Client: Which surface of the target does this nanobody cover? The target is the Holliday junction resolvase RecU from Eubacteriales.

Target sequence: MANVGKQFEADFKDSIPKDVYCLRLTDSAIGFDVAASTQRFAPKSPYDYVLYKKPMMYALELKSIGTTALSFEGKTPTIKPHQLKNLRKAALHCVAGFIINFRKSNNTYFLSIQAFDEITNYGMFGKKSISELDIVKSGKAVIIPSRIKKVRSSYDLSELFKLAI

Starting nanobody: QVQLQESGGGLVQPGGSLRLSCAASGFTFSRYYMYWVRQAPEKGLEWVSTITGNGGSTYYADSVKGRFTVSRDNAKNTLYLQMNSLKPEDAAQYYCAKYDYMAFRGGTTYRGQGTQVTVSS

Predicted starting complex, target first:
Amino acid sequence: MANVGKQFEADFKDSIPKDVYCLRLTDSAIGFDVAASTQRFAPKSPYDYVLYKKPMMYALELKSIGTTALSFEGKTPTIKPHQLKNLRKAALHCVAGFIINFRKSNNTYFLSIQAFDEITNYGMFGKKSISELDIVKSGKAVIIPSRIKKVRSSYDLSELFKLAI
Amino acid sequence: QVQLQESGGGLVQPGGSLRLSCAASGFTFSRYYMYWVRQAPEKGLEWVSTITGNGGSTYYADSVKGRFTVSRDNAKNTLYLQMNSLKPEDAAQYYCAKYDYMAFRGGTTYRGQGTQVTVSS
């Protein structure tokens, strides 16, 4: 079985237009930023990508899942608490949220952290995951069209870049 | 400017069928997910169904699964809802809708005037 999560990220990265500045963040890259803060553990990356298309900055966390829902509570949630915290902080200054690929339906969405919080009712009423149906029913996501080129995909990011702060 | 116009409602007996249409203009129809929602006098606005821009995925409320079918004809800019095995609880004003969502400003819903579906014996 191919590693379909790594394939989604590679396809997404290859879909970024050349006129968009792209910085992929890794845990080792973030280590330089926080080492002087007297931390005794390696810091985690706040999100996967920072994009800049003048005049807008984007802070993006990528998720590709084979099920119908992303968990954000429990022992091993797909969406980690630090990712939520960091995306909320980024949203004060830029477009911030998730790029979510649901492999079963082959549908891809941008979901802002604000839309995430609205759909999940800020974690109230015991909700532990967010499903594709939740996202679709809400009407709060930006649709990211894709084309399949044999076994690879290409993503049209034009609608993402129409978002405004 | 976005315009949506629903049609095809009417009076039908329980167990009967109706086909609703929604004519769309003022936007690139095939690029947007389209929605059916309904409003009954005793209830608020209820989500019924959604279809992706290319028609590749469809989604339904539990109350209508297996009975309703959403479809679209992108060449005709038209959205459809085939409603079979109609029940009294399906009686409502039916609207087609389009969302535009903007970060920090929320979404804007565009919908038509609606079409009335009445189910009575």
């Amino acid at each position: 079985m191919a590693n379909v999560g790594k394939q989604f990220e590679a396809d997404f990265k290859d879909s970024i237009p050349k006129d968009v500045y792209c910085l992929r963040l890794t845990d080792s890259a973030i280590g330089f930023d926080v080492a002087a803060s007297t931390q005794r553990f390696a810091p985690k990356s706040p999100y996967d990508y920072v994009l800049y298309k003048k005049p807008m900055m984007y802070a993006l966390e990528l998720k590709s899942i084979g099920t119908t829902a992303l968990s954000f509570e429990g022992k091993t949630p797909t969406i980690k608490p630090h990712q939520l915290k960091n995306l909320r902080k980024a949203a004060l200054h830029c477009v911030a949220g998730f790029i979510i690929n649901f492999r079963k339906s082959n549908n891809t969405y941008f979901l802002s952290i604000q839309a995430f919080d609205e759909i999940t009712n800020y974690g109230m009423f015991g909700k532990k995951s967010i499903s594709e149906l939740d996202i679709v029913k809400s009407g709060k996501a930006v649709i990211i069209p894709s084309r399949i080129k044999k076994v690879r995909s290409s993503y049209d990011l034009s609608e993402l870049f129409k978002l405004a702060i | 400017q976005v315009q949506l116009q629903e049609s095809g409602g009417g009076l039908v007996q329980p167990g009967g069928s109706l086909r609703l249409s929604c004519a769309a203009s003022g936007f690139t129809f095939s690029r947007y997910y389209m929605y059916w929602v309904r409003q009954a006098p005793e209830k608020g606005l209820e989500w019924v169904s959604t279809i992706t821009g290319n028609g590749g995925s469809t989604y339904y409320a539990d109350s209508v699964k297996g009975r309703f079918t959403v479809s679209r004809d992108n060449a005709k800019n038209t959205l459809y809802l085939q409603m079979n095995s109609l029940k009294p609880e399906d009686a409502a004003q039916y609207y087609c809708a389009k969302y535009d969502y903007m970060a920090f400003r929320g979404g804007t819903t565009y919908r038509g005037q609606g079409t009335q579906v009445t189910v009575s014996s």

Consultant: It covers a helix bearing the target's E132, L133, V136 and K137, a strand bearing N107 and Y109, and the loop from G139 to I143, with E159 on another helix. The binder's Y35, W47, T50 and Y59 meet the first helix, Y33 and S57 reach the strand, and Y99 and Y101 rest on the loop. Numbering runs sequentially along each chain, not by an antibody scheme. All structures and binding effects here come from computation, not measurement.

Client: Does T52D, in CDR2, reduce the binder's affinity for the target?

Consultant: Yes, it is predicted to. T52 only grazes the target's N107, and with aspartate the binder has no reliable modelled position. There is little contact to lose, so the cost may come from bringing a charge to the interface.

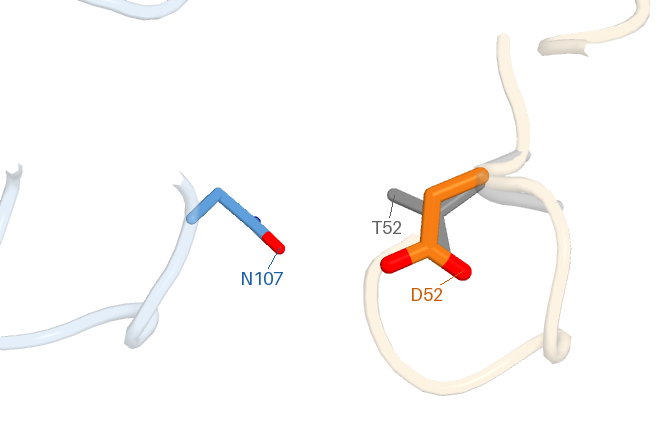
T52D laid onto the parent's pose near the target's N107, with the old side chain gray, the new one orange and target residues blue. Here and below, any dashes link polar atoms that lie close in one sampled model; the text follows the consensus of the predictions, so the two can differ.

Client: Is the Y35W variant an improvement over the parent sequence, meaning the best design so far?

Consultant: No, it's a predicted step backward. Y35 in CDR1 lies against the target's V136 and hydrogen-bonds to its backbone. The variant cannot be placed with confidence, plausibly because tryptophan is bulkier and lacks the hydroxyl for that bond.

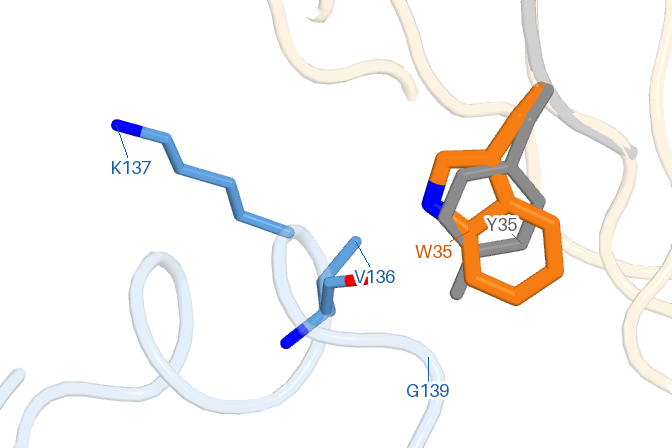
Y35W laid onto the parent's pose, with the target's V136, K137 and G139.

Client: Claim: the Y59H variant is a better binder than the parent sequence. Agree or disagree?

Consultant: Disagree; it is expected to bind worse. Y59 in CDR2 hydrogen-bonds to the target's N107 and E132 and covers E132, L133 and V136. No dependable complex emerges with histidine, whose smaller, more polar ring may cover that helix poorly.

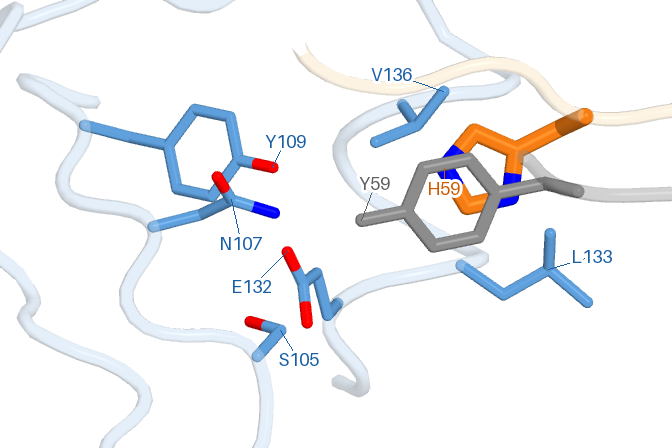
Y59H among the target's N107, E132, L133 and V136.

Client: Is the Y33F+S57V variant a stronger binder?

Consultant: No, it's computed to be weaker. Y33 in CDR1 hydrogen-bonds to the target's Y109 and leans on Y109 and I143, while S57 in CDR2 hydrogen-bonds to the target's N107. Both changes remove a hydroxyl, and the variant's placement is uncertain. Either loss could be responsible.

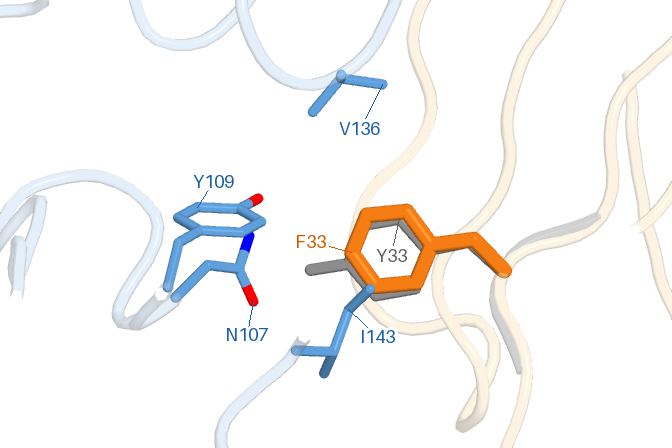
Y33F laid onto the parent's pose, with the target's N107, Y109, V136 and I143.

Client: Does Y101V+R105G, in CDR3, reduce affinity?

Consultant: No, it raises predicted affinity greatly, and this variant becomes the parent sequence. Y101 rests only on the target's K140, whereas V101 nestles against K140, A141, V142 and L163. R105 skims the target's A164, and G105 skims S112 and Q114. The binder's A103 also gains a backbone-to-backbone hydrogen bond with the target's A164. Compact valine may fit this largely nonpolar patch while glycine lets CDR3 settle, but the credit belongs to the pair.

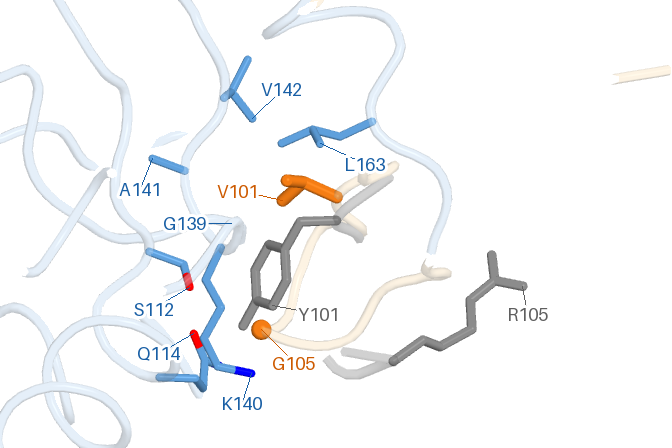
Y101V+R105G with the target's S112, Q114, K140, A141, V142 and L163.

Client: Is G107A, also in CDR3, an improvement over this new parent sequence?

Consultant: No, it's a large step backward in predicted binding. The binder's G107 has no lasting contact with the target, yet alanine leaves the complex poorly defined. The contacts don't explain this.

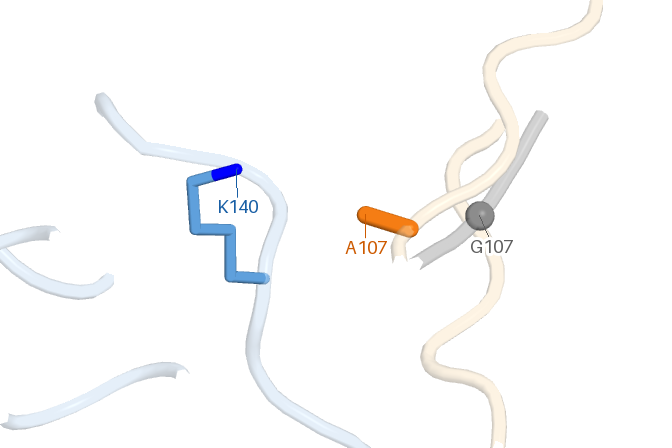
The binder's G107A beside the target's K140.

Client: Claim: the G105Y variant binds better than the parent sequence. Agree or disagree?

Consultant: Disagree; modelled binding is worse. G105 lightly touches the target's S112 and Q114, while tyrosine finds no stable partner. The binder also loses V101's contact with the target's L163 and A103's bond to the target's A164, suggesting that a bulky residue here disturbs the neighbouring stretch of CDR3.

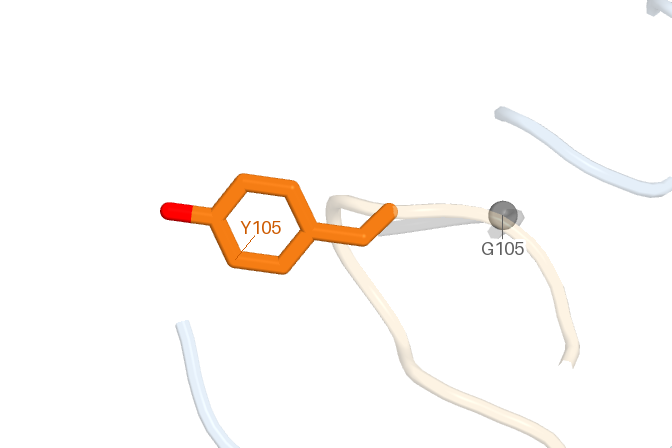
G105Y with the parent laid onto the variant's pose and no target residue close enough to draw.

Client: Is the Y33W+Y59V variant a stronger binder?

Consultant: No, it's predicted to be far weaker. The two tyrosines hydrogen-bond to the target's Y109, N107 and E132, and both lie against V136. Without them, no trustworthy arrangement appears. Tryptophan may crowd one site and valine underfill the other, but their effects can't be separated.

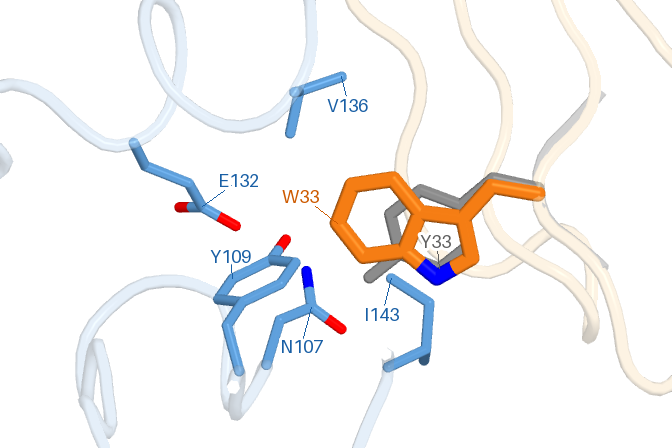
Y33W laid onto the parent's pose, with the target's N107, Y109, E132, V136 and I143.

Client: Does Y33W+S57L reduce affinity?

Consultant: Yes, computed affinity falls sharply. The hydroxyls that bond to the target's Y109 and N107 give way to larger side chains, and the binder's position becomes unclear. Y33W is now common to two poor variants, which casts suspicion on it without isolating it.

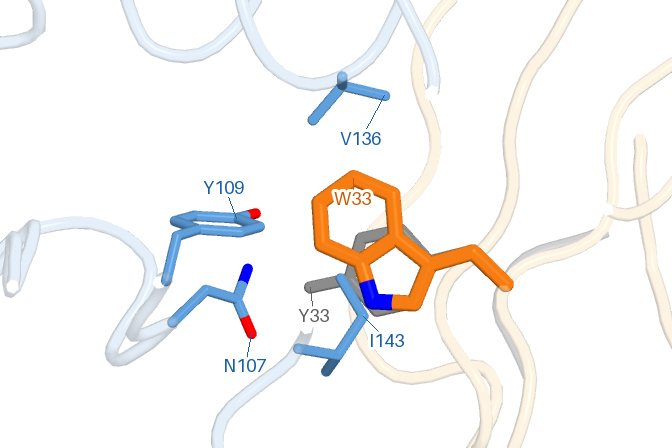
Y33W overlaid on the parent's pose beside the target's N107, Y109, V136 and I143.

Client: Is the T50D variant an improvement over the parent sequence?

Consultant: No, the prediction is a long step backward. T50 in CDR2 sits against the target's V136, and the aspartate variant has no convincing fit. A carboxylate beside that nonpolar side chain would probably shed water without gaining a compensating partner.

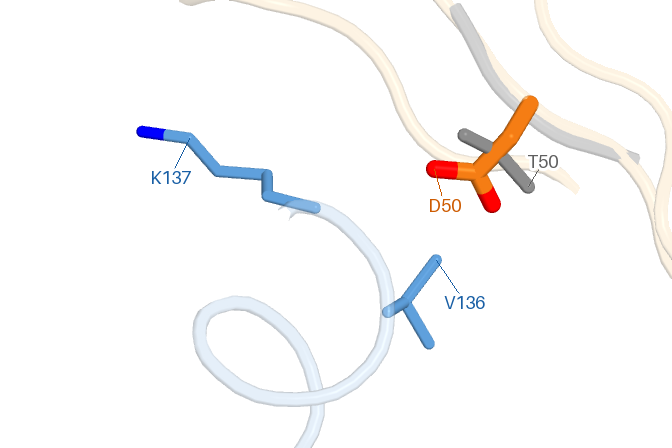
T50D laid onto the parent's pose, with the target's V136 and K137.

Client: Claim: Y33N+A103S makes a better binder. Agree or disagree?

Consultant: Disagree; it is expected to bind far worse. In the parent sequence, Y33 contacts the target's Y109, V136 and I143, and A103 bonds to the target's A164. The variant cannot be reliably positioned. Serine could in principle keep a backbone bond, so losing the aromatic ring seems the likelier cause, though neither change appears alone.

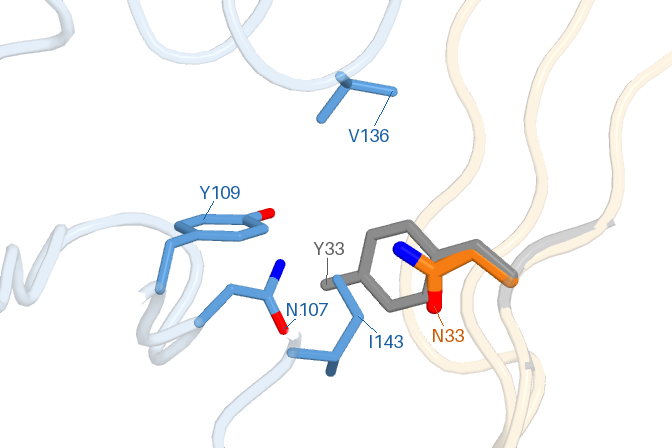
Y33N laid onto the parent's pose, with the target's N107, Y109, V136 and I143.

Client: Is the T52L variant a stronger binder?

Consultant: No, it's much weaker in the predictions. Threonine's light touch on the target's N107 gives way to an uncertain complex. Since both charged aspartate and nonpolar leucine fare badly, charge can't be the whole explanation. The position may need threonine's compact shape or its hydroxyl.

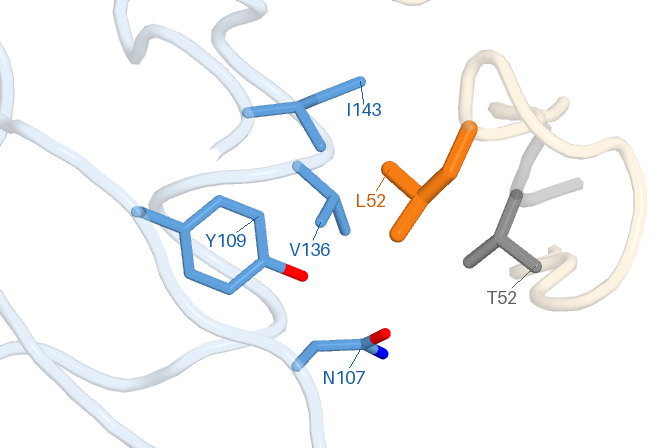
T52L near the target's N107, Y109, V136 and I143.

Client: Does Y59W reduce the binder's affinity?

Consultant: No, it raises modelled affinity, and W59 joins the parent sequence. Tryptophan gives up tyrosine's hydrogen bonds to the target's N107 and E132 but still lies across E132, L133 and V136. Together with the histidine result, this suggests that a broad aromatic face on the helix matters more than those bonds.

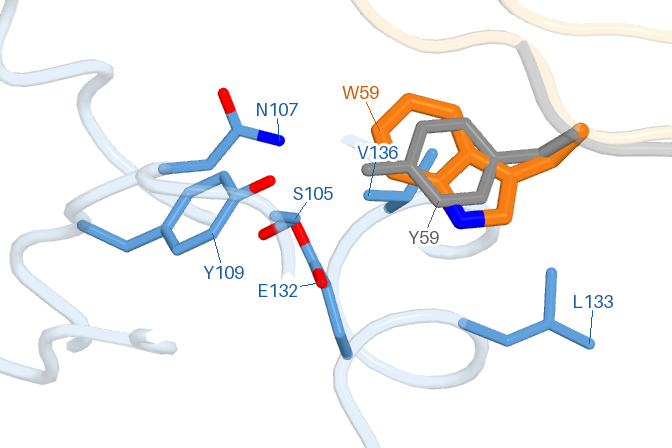
Y59W among the target's N107, E132, L133 and V136.

Client: Is the A103F variant an improvement over that parent sequence?

Consultant: No, it's a computed step backward. Phenylalanine reaches the target's V95, but the backbone hydrogen bond to the target's A164 disappears. Accommodating the ring may pull the CDR3 backbone out of line, at a cost the new contact doesn't repay.

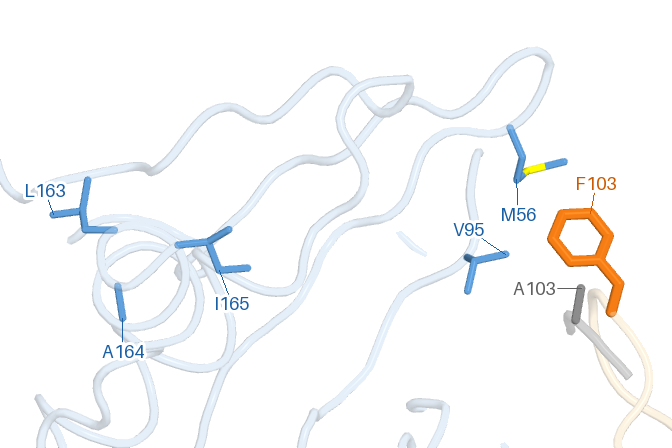
A103F with the target's M56, V95, L163, A164 and I165.

Client: Claim: the M102S variant is a better binder. Agree or disagree?

Consultant: Disagree; predicted binding is about equal, so M102 stays. This CDR3 methionine brushes the target's L163, A164 and I165, and serine still brushes the first two. Elsewhere, the binder's R31 loses a salt bridge with the target's D156 and comes near the like-charged K162, with no evident net effect.

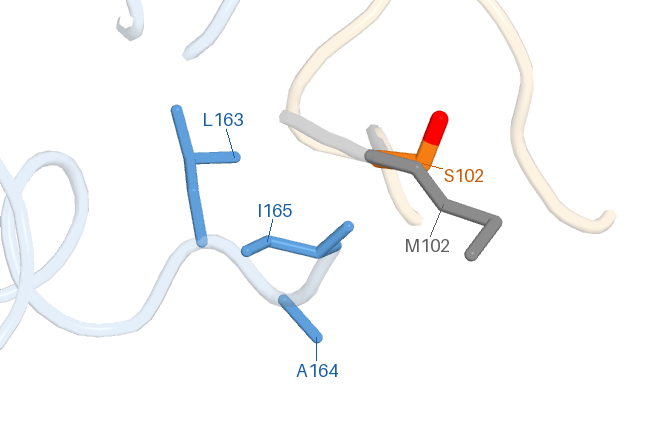
M102S beside the target's L163, A164 and I165.

Client: Is the R31N variant a stronger binder?

Consultant: No, it's expected to bind about as well, and R31 is kept. In CDR1, R31 forms salt bridges with the target's D156 and E159 and a hydrogen bond to S158, whereas asparagine holds no persistent contact. Those charge pairs may gain little over interacting with water.

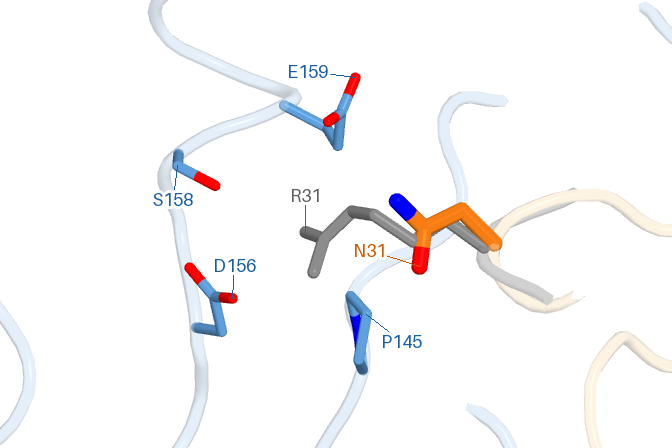
R31N with the target's P145, D156, S158 and E159.

Client: Does G107A reduce affinity when made in the current parent sequence?

Consultant: No, here it raises predicted affinity, and it is carried forward. Glycine makes no lasting contact, while alanine just reaches the target's G139 and K140. The same change fares far worse in the earlier parent, which differs only in having Y59 instead of W59. Such faint contacts don't explain the reversal, so the benefit may not transfer to other backgrounds.

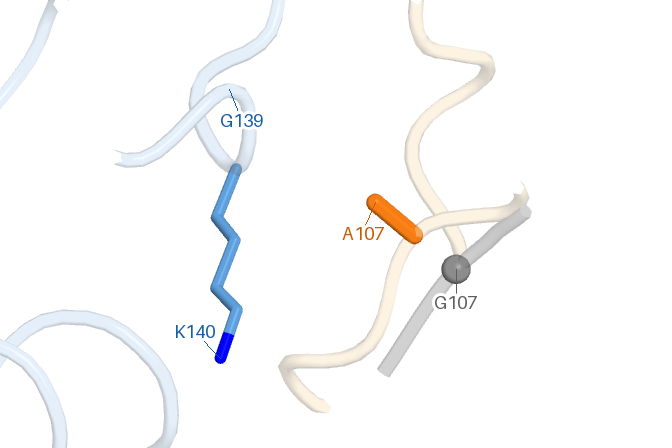
The binder's G107A beside the target's G139 and K140.

Client: Is the Y35M variant an improvement over the parent sequence?

Consultant: No, it's a major step backward in modelled binding. Methionine loses both the packing and the backbone hydrogen bond at the target's V136, and the binder shifts. Its Y99 gains contacts with the target's A141 and I143, but V101, A103 and F104 lose their respective holds on the target's L163, A164 and I165. With tryptophan also faring poorly, Y35 appears to set the binder's position.

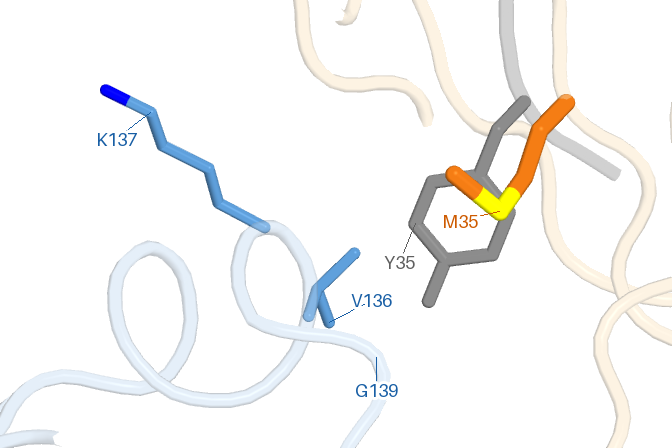
Y35M with the target's V136, K137 and G139.

Client: Which design comes out best overall?

Consultant: The one carrying Y59W+Y101V+R105G+G107A. It is predicted to bind far better than the start, and its interface is modelled with confidence.

Its sequence: QVQLQESGGGLVQPGGSLRLSCAASGFTFSRYYMYWVRQAPEKGLEWVSTITGNGGSTWYADSVKGRFTVSRDNAKNTLYLQMNSLKPEDAAQYYCAKYDVMAFGGATTYRGQGTQVTVSS

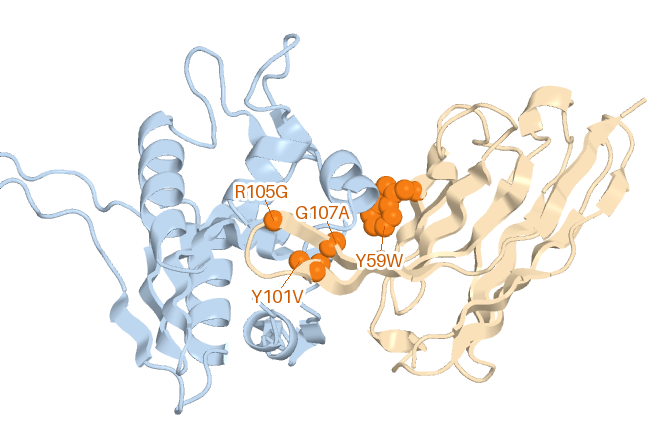
The whole final complex, with the target pale blue, the binder pale orange and the side chains that differ from the start as orange spheres.

Client: What does this target want from a binder?

Consultant: The predictions favor aromatic and uncharged cover for the helix around the target's V136. On the binder, that means tyrosine at 35 to bond to the target's backbone, threonine at 50, and a large aromatic at 59, preferably tryptophan, alongside framework W47. Facing the target's strand, they favor keeping T52, Y33 and S57, although the evidence for the last two comes only from paired changes.

In CDR3, they favor valine at 101 together with glycine at 105, with valine against the target's K140 to V142 and L163. Alanine at 103 suits the backbone bond to the target's A164, and the binder's F104 lies against the target's C94, Q114 and I165. Alanine at binder position 107 is favored only alongside W59, while positions 31 and 102 each tolerate a smaller polar residue.

The predictions argue against aspartate at binder position 50, aspartate or leucine at 52, smaller residues at 59, bulky rings at 103 or 105, and giving up the tyrosine at 35.